Researcher: The target is the beta subunit of eukaryotic translation initiation factor 2 from flowering plants, or possibly one domain of it. The site takes in an exposed strand and the helices and loops nearby.

The target sequence is MTTPQVFRQGTKVVVFANFMEVCLEMHRQPEHVMTFLLAELRTIGSLDKQQRLVVKGRFATINFKVIFQRYMSEYFTCNVCNGTDTILSMEETQLRCEQCGSERFVAAI

The starting minibinder is QNVTKEELIAALKRFRLSDEIIEDAVKIYEKYKDKAEQRLSEFDKGGRGRLAAIAKLYNDDDGKLIVIGASLAQ

A model of the two together, with the target as the first chain:
């Protein structure tokens, strides 16, 4: 799993530079992932023209790693077989594992 | 669901975002209120996990997706 690459831009903003790469690797919508991250951080964020996630506030790489691990645990990793071949249904708020066939409900965002 | 400025501010205060972030969020709201679909969502439906995205502001002309988020800890 690609590690978040975060750097400061000035004194009040950080940039999650490889945000889109991380989302694509998981096959998850950037909107879903960034909404979770920003809710956990209690702040404003947006995608810039280079598709990097710009986040208001002072946060370190470890902050993003911890929150991202929570996202994966809830919306990505199967809790039965620990497989990562999973499908997230926004309409049914459900995570389905393609490896073992298990399904579970997840919190809506 | 359309969001008024007053609803946005009330939600941000309820979720205890800082005054600085609230001020910035209001500026973004004012800039995009006529051009973008605005949605306020709360994730505390049915007592499951407590995550909130207060507003999603989209401006397809500028290619921006702006999210104002808050987390509810219990």
């Amino acid at each position: 799993m690609t590690t978040p690459q975060v750097f400061r831009q000035g004194t009040k903003v950080v940039v999650f530079a490889n945000f889109m790469e991380v989302c694509l690797e998981m096959h998850r919508q950037p909107e879903h992932v960034m909404t979770f991250l920003l809710a956990e951080l209690r702040t404003i964020g947006s995608l810039d023209k280079q598709q990097r996630l710009v986040v208001k506030g002072r946060f370190a790489t470890i902050n993003f790693k911890v929150i991202f691990q929570r996202y994966m645990s809830e919306y990505f990793t199967c809790n039965v077989c620990n497989g990562t071949d999973t499908i997230l249904s926004m309409e049914e708020t459900q995570l389905r594992c393609e490896q073992c066939g298990s399904e579970r409900f997840v919190a809506a965002i | 669901q359309n969001v008024t400025k007053e609803e946005l501010i009330a939600a941000l205060k309820r979720f205890r975002l800082s005054d600085e972030i609230i001020e910035d969020a209001v500026k973004i709201y004012e800039k995009y209120k006529d051009k973008a679909e605005q949605r306020l969502s709360e994730f505390d439906k049915g007592g499951r996990g407590r995550l909130a995205a207060i507003a999603k502001l989209y401006n397809d002309d500028d290619g921006k997706l702006i999210v104002i988020g808050a987390s509810l800890a219990q």

Modeller: All structures and binding verdicts here come from computation, with no experiment behind them. In the starting model, the binder's third strand pairs with the target's backbone around Thr43 and Gly45, while its second helix covers target Ile44.

Researcher: What does p.Gly49Val do to the binder?

Modeller: Gly49 sits in a loop without a steady target contact. The prediction is essentially unchanged, so the starting design remains the baseline. Valine finds no lasting partner either, which probably explains the indifference.

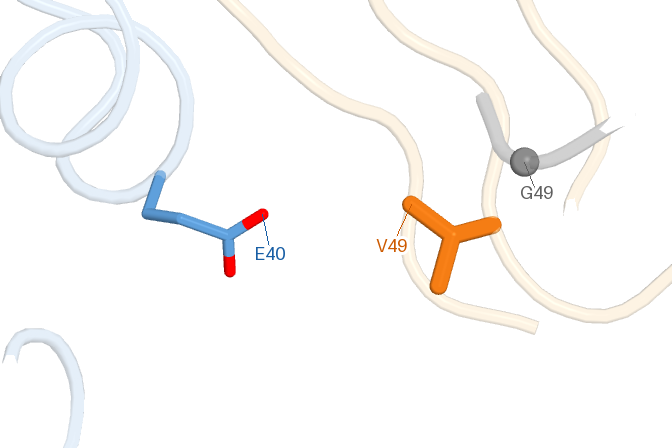
The p.Gly49Val site near target Glu40, with the old residue gray, the new one orange and target residues blue. The close-ups each come from a single predicted structure, whose polar contacts are dashed; the text goes by what most predictions agree on, which may be fewer bonds.

Researcher: And p.Lys56Ala + p.Val67Ile?

Modeller: Binder Lys56, on the second strand, forms a salt bridge with target Glu31 and touches Thr35. Val67, on the third, rests against target Met34, Thr35 and Leu38 and shares backbone hydrogen bonding with Gly45. The pair is computed to be unfavorable, and no reliable complex emerges. Either the lost charge or the extra bulk could be responsible.

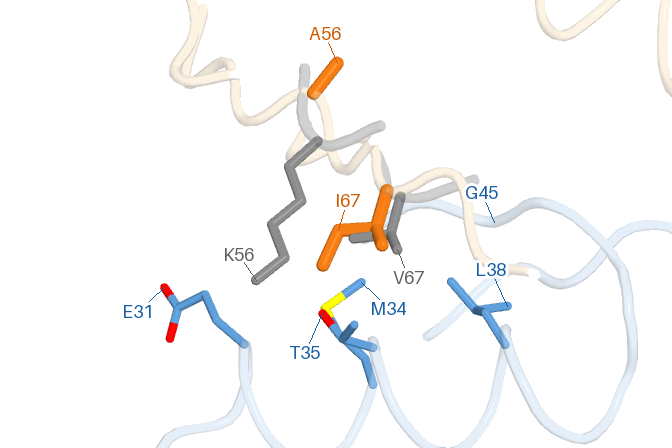
The p.Lys56Ala + p.Val67Ile sites with target Glu31, Met34, Thr35, Leu38 and Gly45.

Researcher: What about p.Ala25Val + p.Ile28Asp?

Modeller: Both lie on the binder's second helix, where Ala25 grazes target Ile44 and Ile28 leans on it. This variant comes out behind in the prediction, with its placement uncertain. A carboxylate would suit that hydrophobic neighbor poorly, though the valine may contribute too.

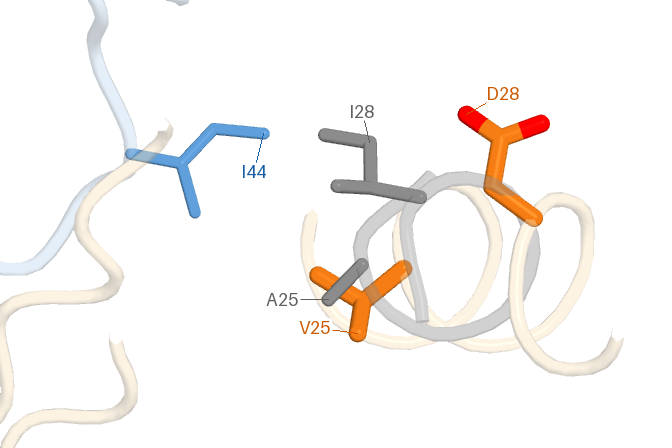
The p.Ala25Val + p.Ile28Asp sites beside target Ile44.

Researcher: How does p.Val67Ser fare?

Modeller: It replaces the valine lying against target Met34, Thr35 and Leu38, and is predicted to impair binding. The model cannot settle on a binding arrangement. Serine can offer the same backbone bonds, so the likely loss is valine's nonpolar packing and its preference for strands.

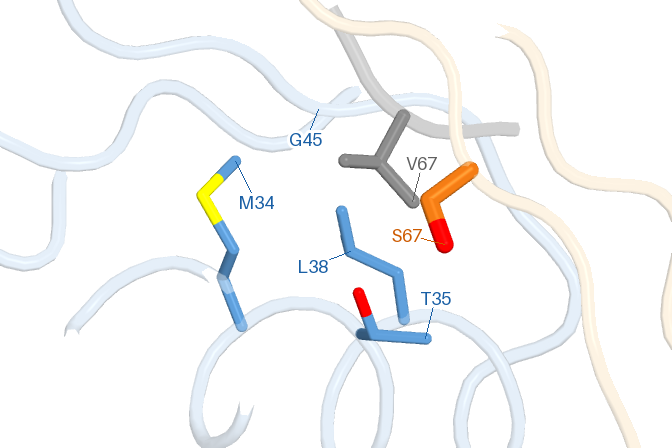
The p.Val67Ser variant laid onto the baseline pose, with target Met34, Thr35, Leu38 and Gly45.

Researcher: What happens with p.Leu17His?

Modeller: Leu17, in a binder loop, lies against target Arg42. The variant is about level by the score, and the baseline stands. Histidine keeps that contact, apparently an adequate substitute. Binder Phe15 gains a backbone hydrogen bond to Arg42 and binder Glu20 meets target Lys56, without a clear net benefit.

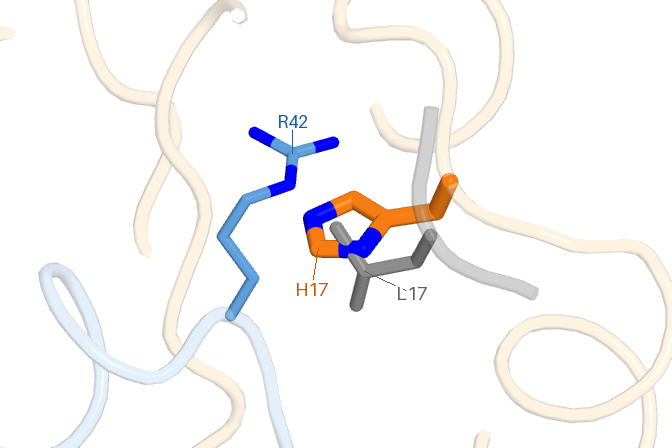
The p.Leu17His site beside target Arg42.

Researcher: And p.Ile21Tyr + p.Val67Tyr?

Modeller: Ile21, on the binder's second helix, touches target Ile44 and Lys56, while Val67 occupies the patch by target Leu38. The combination is inferior by the score and yields no trustworthy pose. Tyrosine could crowd the paired strands at position 67, but the trial cannot separate the mutations.

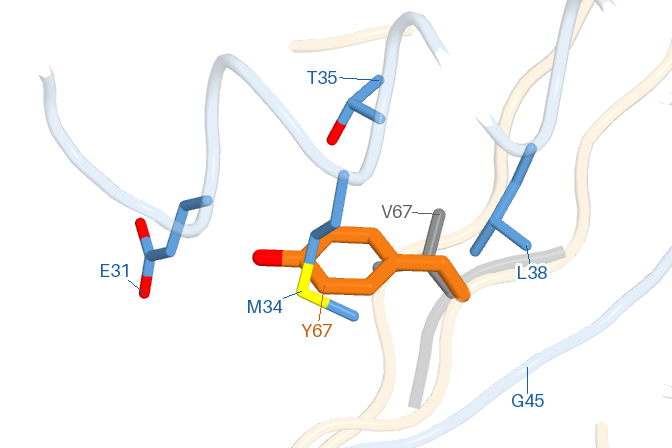
The p.Val67Tyr part of the pair, with target Glu31, Met34, Thr35, Leu38 and Gly45.

Researcher: What of p.Lys56Thr + p.Ser71Phe?

Modeller: Binder Lys56 pairs with target Glu31. Ser71, on the third strand, nestles against target Ala39 and Glu40, with backbone hydrogen bonds to Ala39 and Arg42. The prediction puts this variant behind, without a dependable complex. A ring may not fit where serine does, or the missing salt bridge may matter.

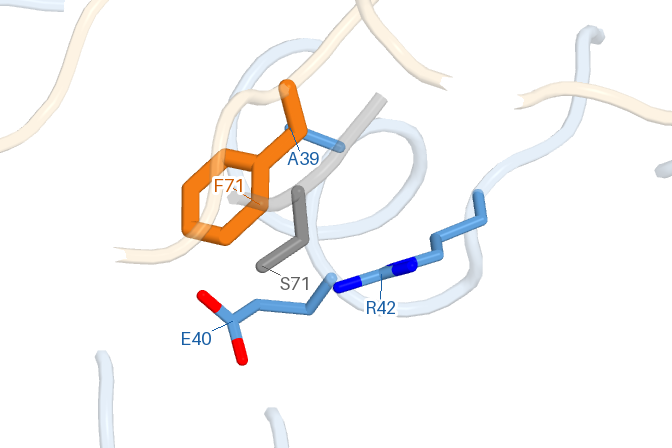
The p.Ser71Phe part of the pair, with target Ala39, Glu40 and Arg42.

Researcher: How about p.Leu17Met?

Modeller: This is again the leucine against target Arg42. The mutation is predicted to improve binding and enters the baseline. Methionine keeps the contact, and the backbones of binder Phe15 and Arg16 now hydrogen-bond to Arg42. Binder Glu20 also meets target Lys56, while binder Ser71 loses its backbone pairing with target Ala39. A flexible, unbranched side chain may let the loop settle around the arginine.

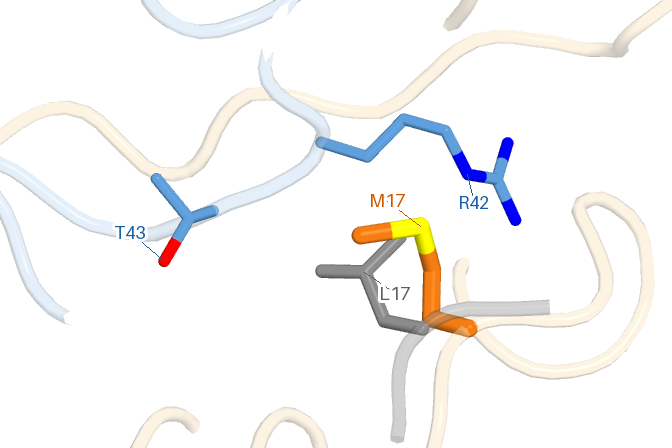
The p.Leu17Met site with target Arg42 and Thr43.

Researcher: What does p.Arg50Tyr do?

Modeller: Arg50, on the binder's second strand, has no persistent contact with the target. The variant comes out far ahead in the prediction and becomes the baseline. Tyrosine lies against target Ala39 and Glu40 and hydrogen-bonds to Glu40, so its ring and hydroxyl both seem useful. Salt bridges also rearrange: binder Arg39 pairs with target Glu31, and binder Lys45 replaces Arg48 as the partner of target Glu74.

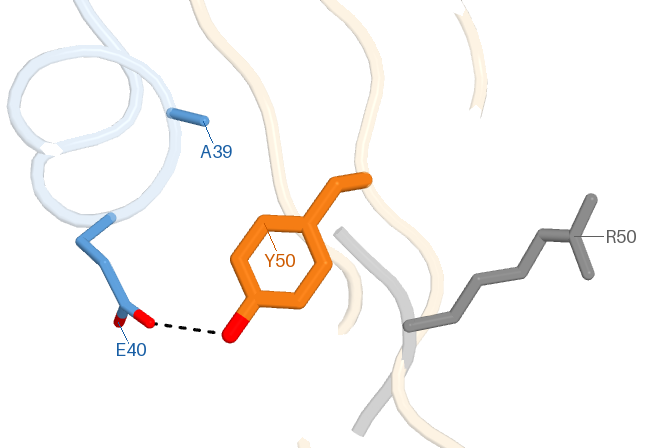
The p.Arg50Tyr site with target Ala39 and Glu40, the old binder laid onto the new pose.

Researcher: And p.Ala70Glu?

Modeller: Ala70, on the binder's third strand, only brushes target Leu38, Ala39 and Arg42. The mutation is computed to be strongly unfavorable, and no credible pose remains. Despite the arginine nearby, there is probably too little room for a long, charged side chain.

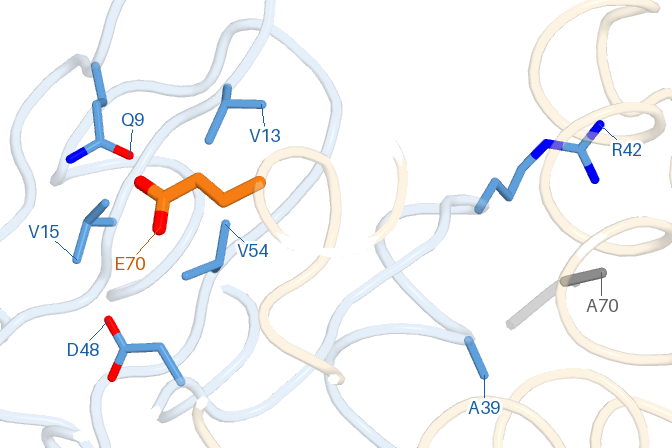
The p.Ala70Glu variant laid onto the baseline pose, with target residues including Ala39, Arg42 and Val54.

Researcher: What about p.Ile21Val?

Modeller: In this baseline, binder Ile21 touches target Thr43, Ile44 and Lys56. Valine is far inferior by the score, and the docking becomes uncertain. Though only one carbon smaller, it may no longer reach across from the helix to the target strand.

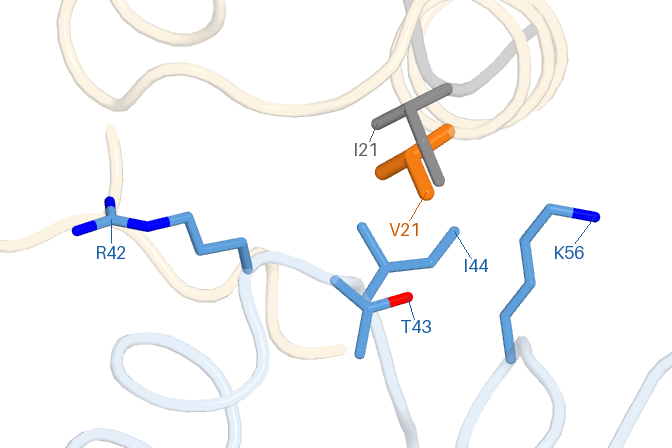
The p.Ile21Val site with target Arg42, Thr43, Ile44 and Lys56.

Researcher: How does p.Phe43Tyr compare?

Modeller: Phe43, on the binder's first strand, rests on Ala108 and Ile109 at the end of the target chain. The mutation is predicted to impair binding greatly. Tyrosine holds no steady contact, and both the binder Arg39 bridge to target Glu31 and the binder Tyr50 packing on target Glu40 disappear. The hydroxyl may be hard to accommodate at this nonpolar spot.

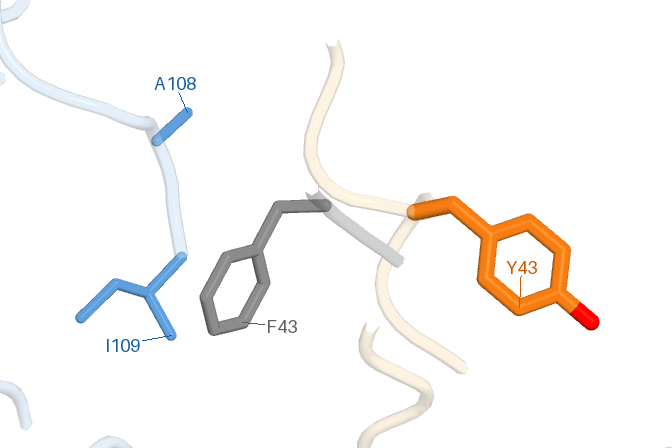
The p.Phe43Tyr site with target Ala108 and Ile109.

Researcher: And p.Phe43Leu + p.Lys56Glu?

Modeller: Binder Phe43 covers those same terminal residues, while binder Lys56 by now only skims target Glu31. The pair falls far behind in the prediction. Neither new residue keeps a stable contact, the binder shifts, and its Arg16 loses the hydrogen bond to target Arg42. Leucine may lack reach, and glutamate may be repelled by Glu31, but their effects are entangled.

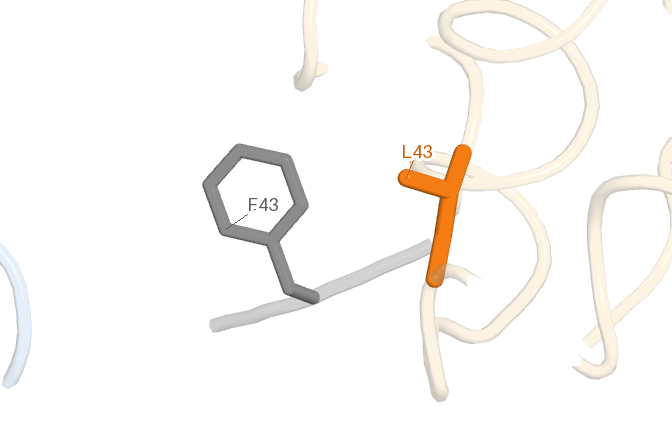
The p.Phe43Leu part of the pair, with the old binder laid onto the new pose and no target residue close enough to draw.

Researcher: What happens with p.Met17Phe?

Modeller: Binder Met17 lies along target Arg42. The score rates phenylalanine as much inferior. It touches target Arg42 and Thr43, but the binder moves, losing the bond from its Arg16 to Arg42 and the salt bridge from its Glu20 to target Lys56. Since the smaller histidine is tolerated earlier, this ring may simply be too bulky.

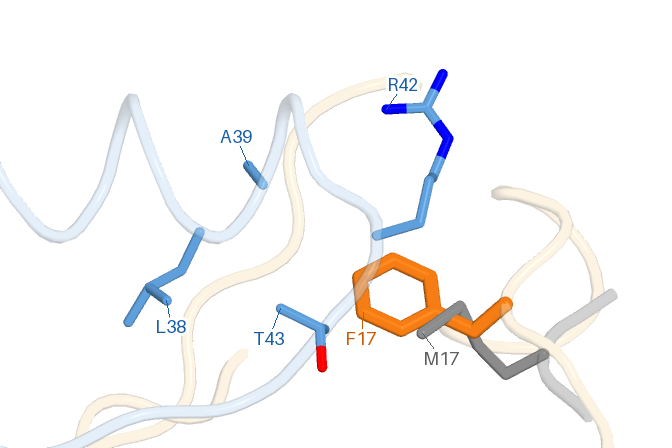
The p.Met17Phe site with target Leu38, Ala39, Arg42 and Thr43.

Researcher: What of p.Arg48Lys?

Modeller: Arg48, in a binder loop, forms a salt bridge with target Glu40 while sitting near the like-charged target Arg70. Lysine is computed to be very unfavorable, leaving no convincing complex. The charge is preserved, so arginine's reach and broad hydrogen-bonding group are probably what count.

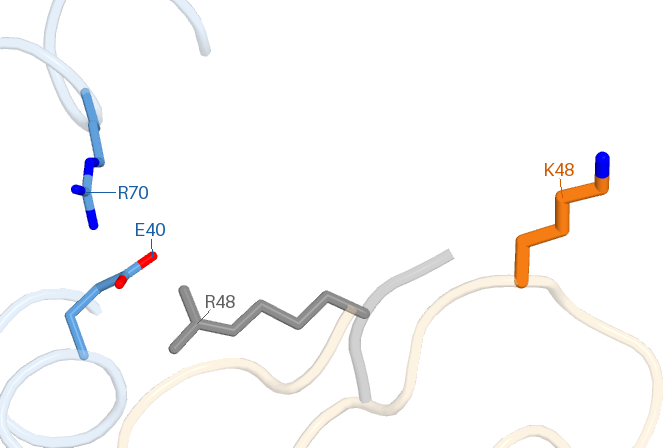
The p.Arg48Lys variant laid onto the baseline pose, with target Glu40 and Arg70.

Researcher: And p.Ile21Phe + p.Lys45Pro?

Modeller: Binder Ile21 touches target Thr43, Ile44 and Lys56, and Lys45, in a binder loop, forms a salt bridge with target Glu74. Together the mutations are superior by the score and are carried forward. Phenylalanine covers target Arg42, Thr43 and Ile44, while proline meets target Glu74, Tyr75 and Ala107. The backbone of binder Gly46 now bonds to Glu74, and binder Tyr50 reaches target Phe36. Broader packing plausibly outweighs the salt bridges lost at binder Lys45 and Glu20, though neither mutation can be credited alone.

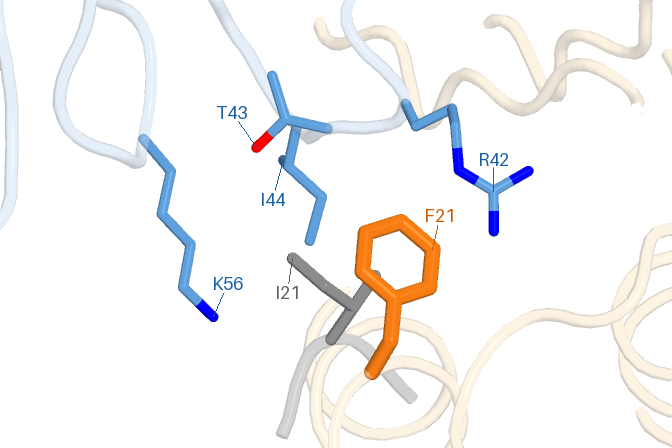
The p.Ile21Phe part of the pair, with target Arg42, Thr43, Ile44 and Lys56.

Researcher: Which design is best overall?

Modeller: The one carrying p.Leu17Met + p.Ile21Phe + p.Lys45Pro + p.Arg50Tyr. It comes out far ahead of the start in the prediction, with a confidently modelled interface.

Its sequence is QNVTKEELIAALKRFRMSDEFIEDAVKIYEKYKDKAEQRLSEFDPGGRGYLAAIAKLYNDDDGKLIVIGASLAQ

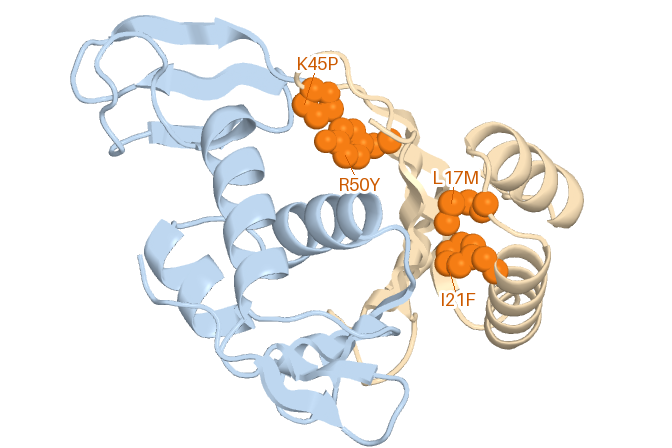
The final complex, with the target pale blue, the binder pale orange and side chains that differ from the start as orange spheres.

Researcher: What does this target want from a binder?

Modeller: The predictions favor a strand that pairs with target Thr43, Gly45 and Leu47, carrying a compact hydrophobic residue at binder position 67 and a small one at 70. Over the target's Arg42 to Ile44 stretch, they favor flexible methionine at binder position 17 and substantial nonpolar side chains at 21 and 28. Around target Glu40, they favor binder Tyr50, which both packs and hydrogen-bonds, and binder Arg48. Binder Phe43 suits target Ile109, and binder Pro45 suits the patch by target Tyr75, at least alongside Phe21.

They disfavor serine at binder position 67, glutamate at 70, valine at 21 and phenylalanine at 17. Even the seemingly mild swaps to tyrosine at 43 and lysine at 48 carry a large predicted cost, so shape appears to matter here as much as chemical class.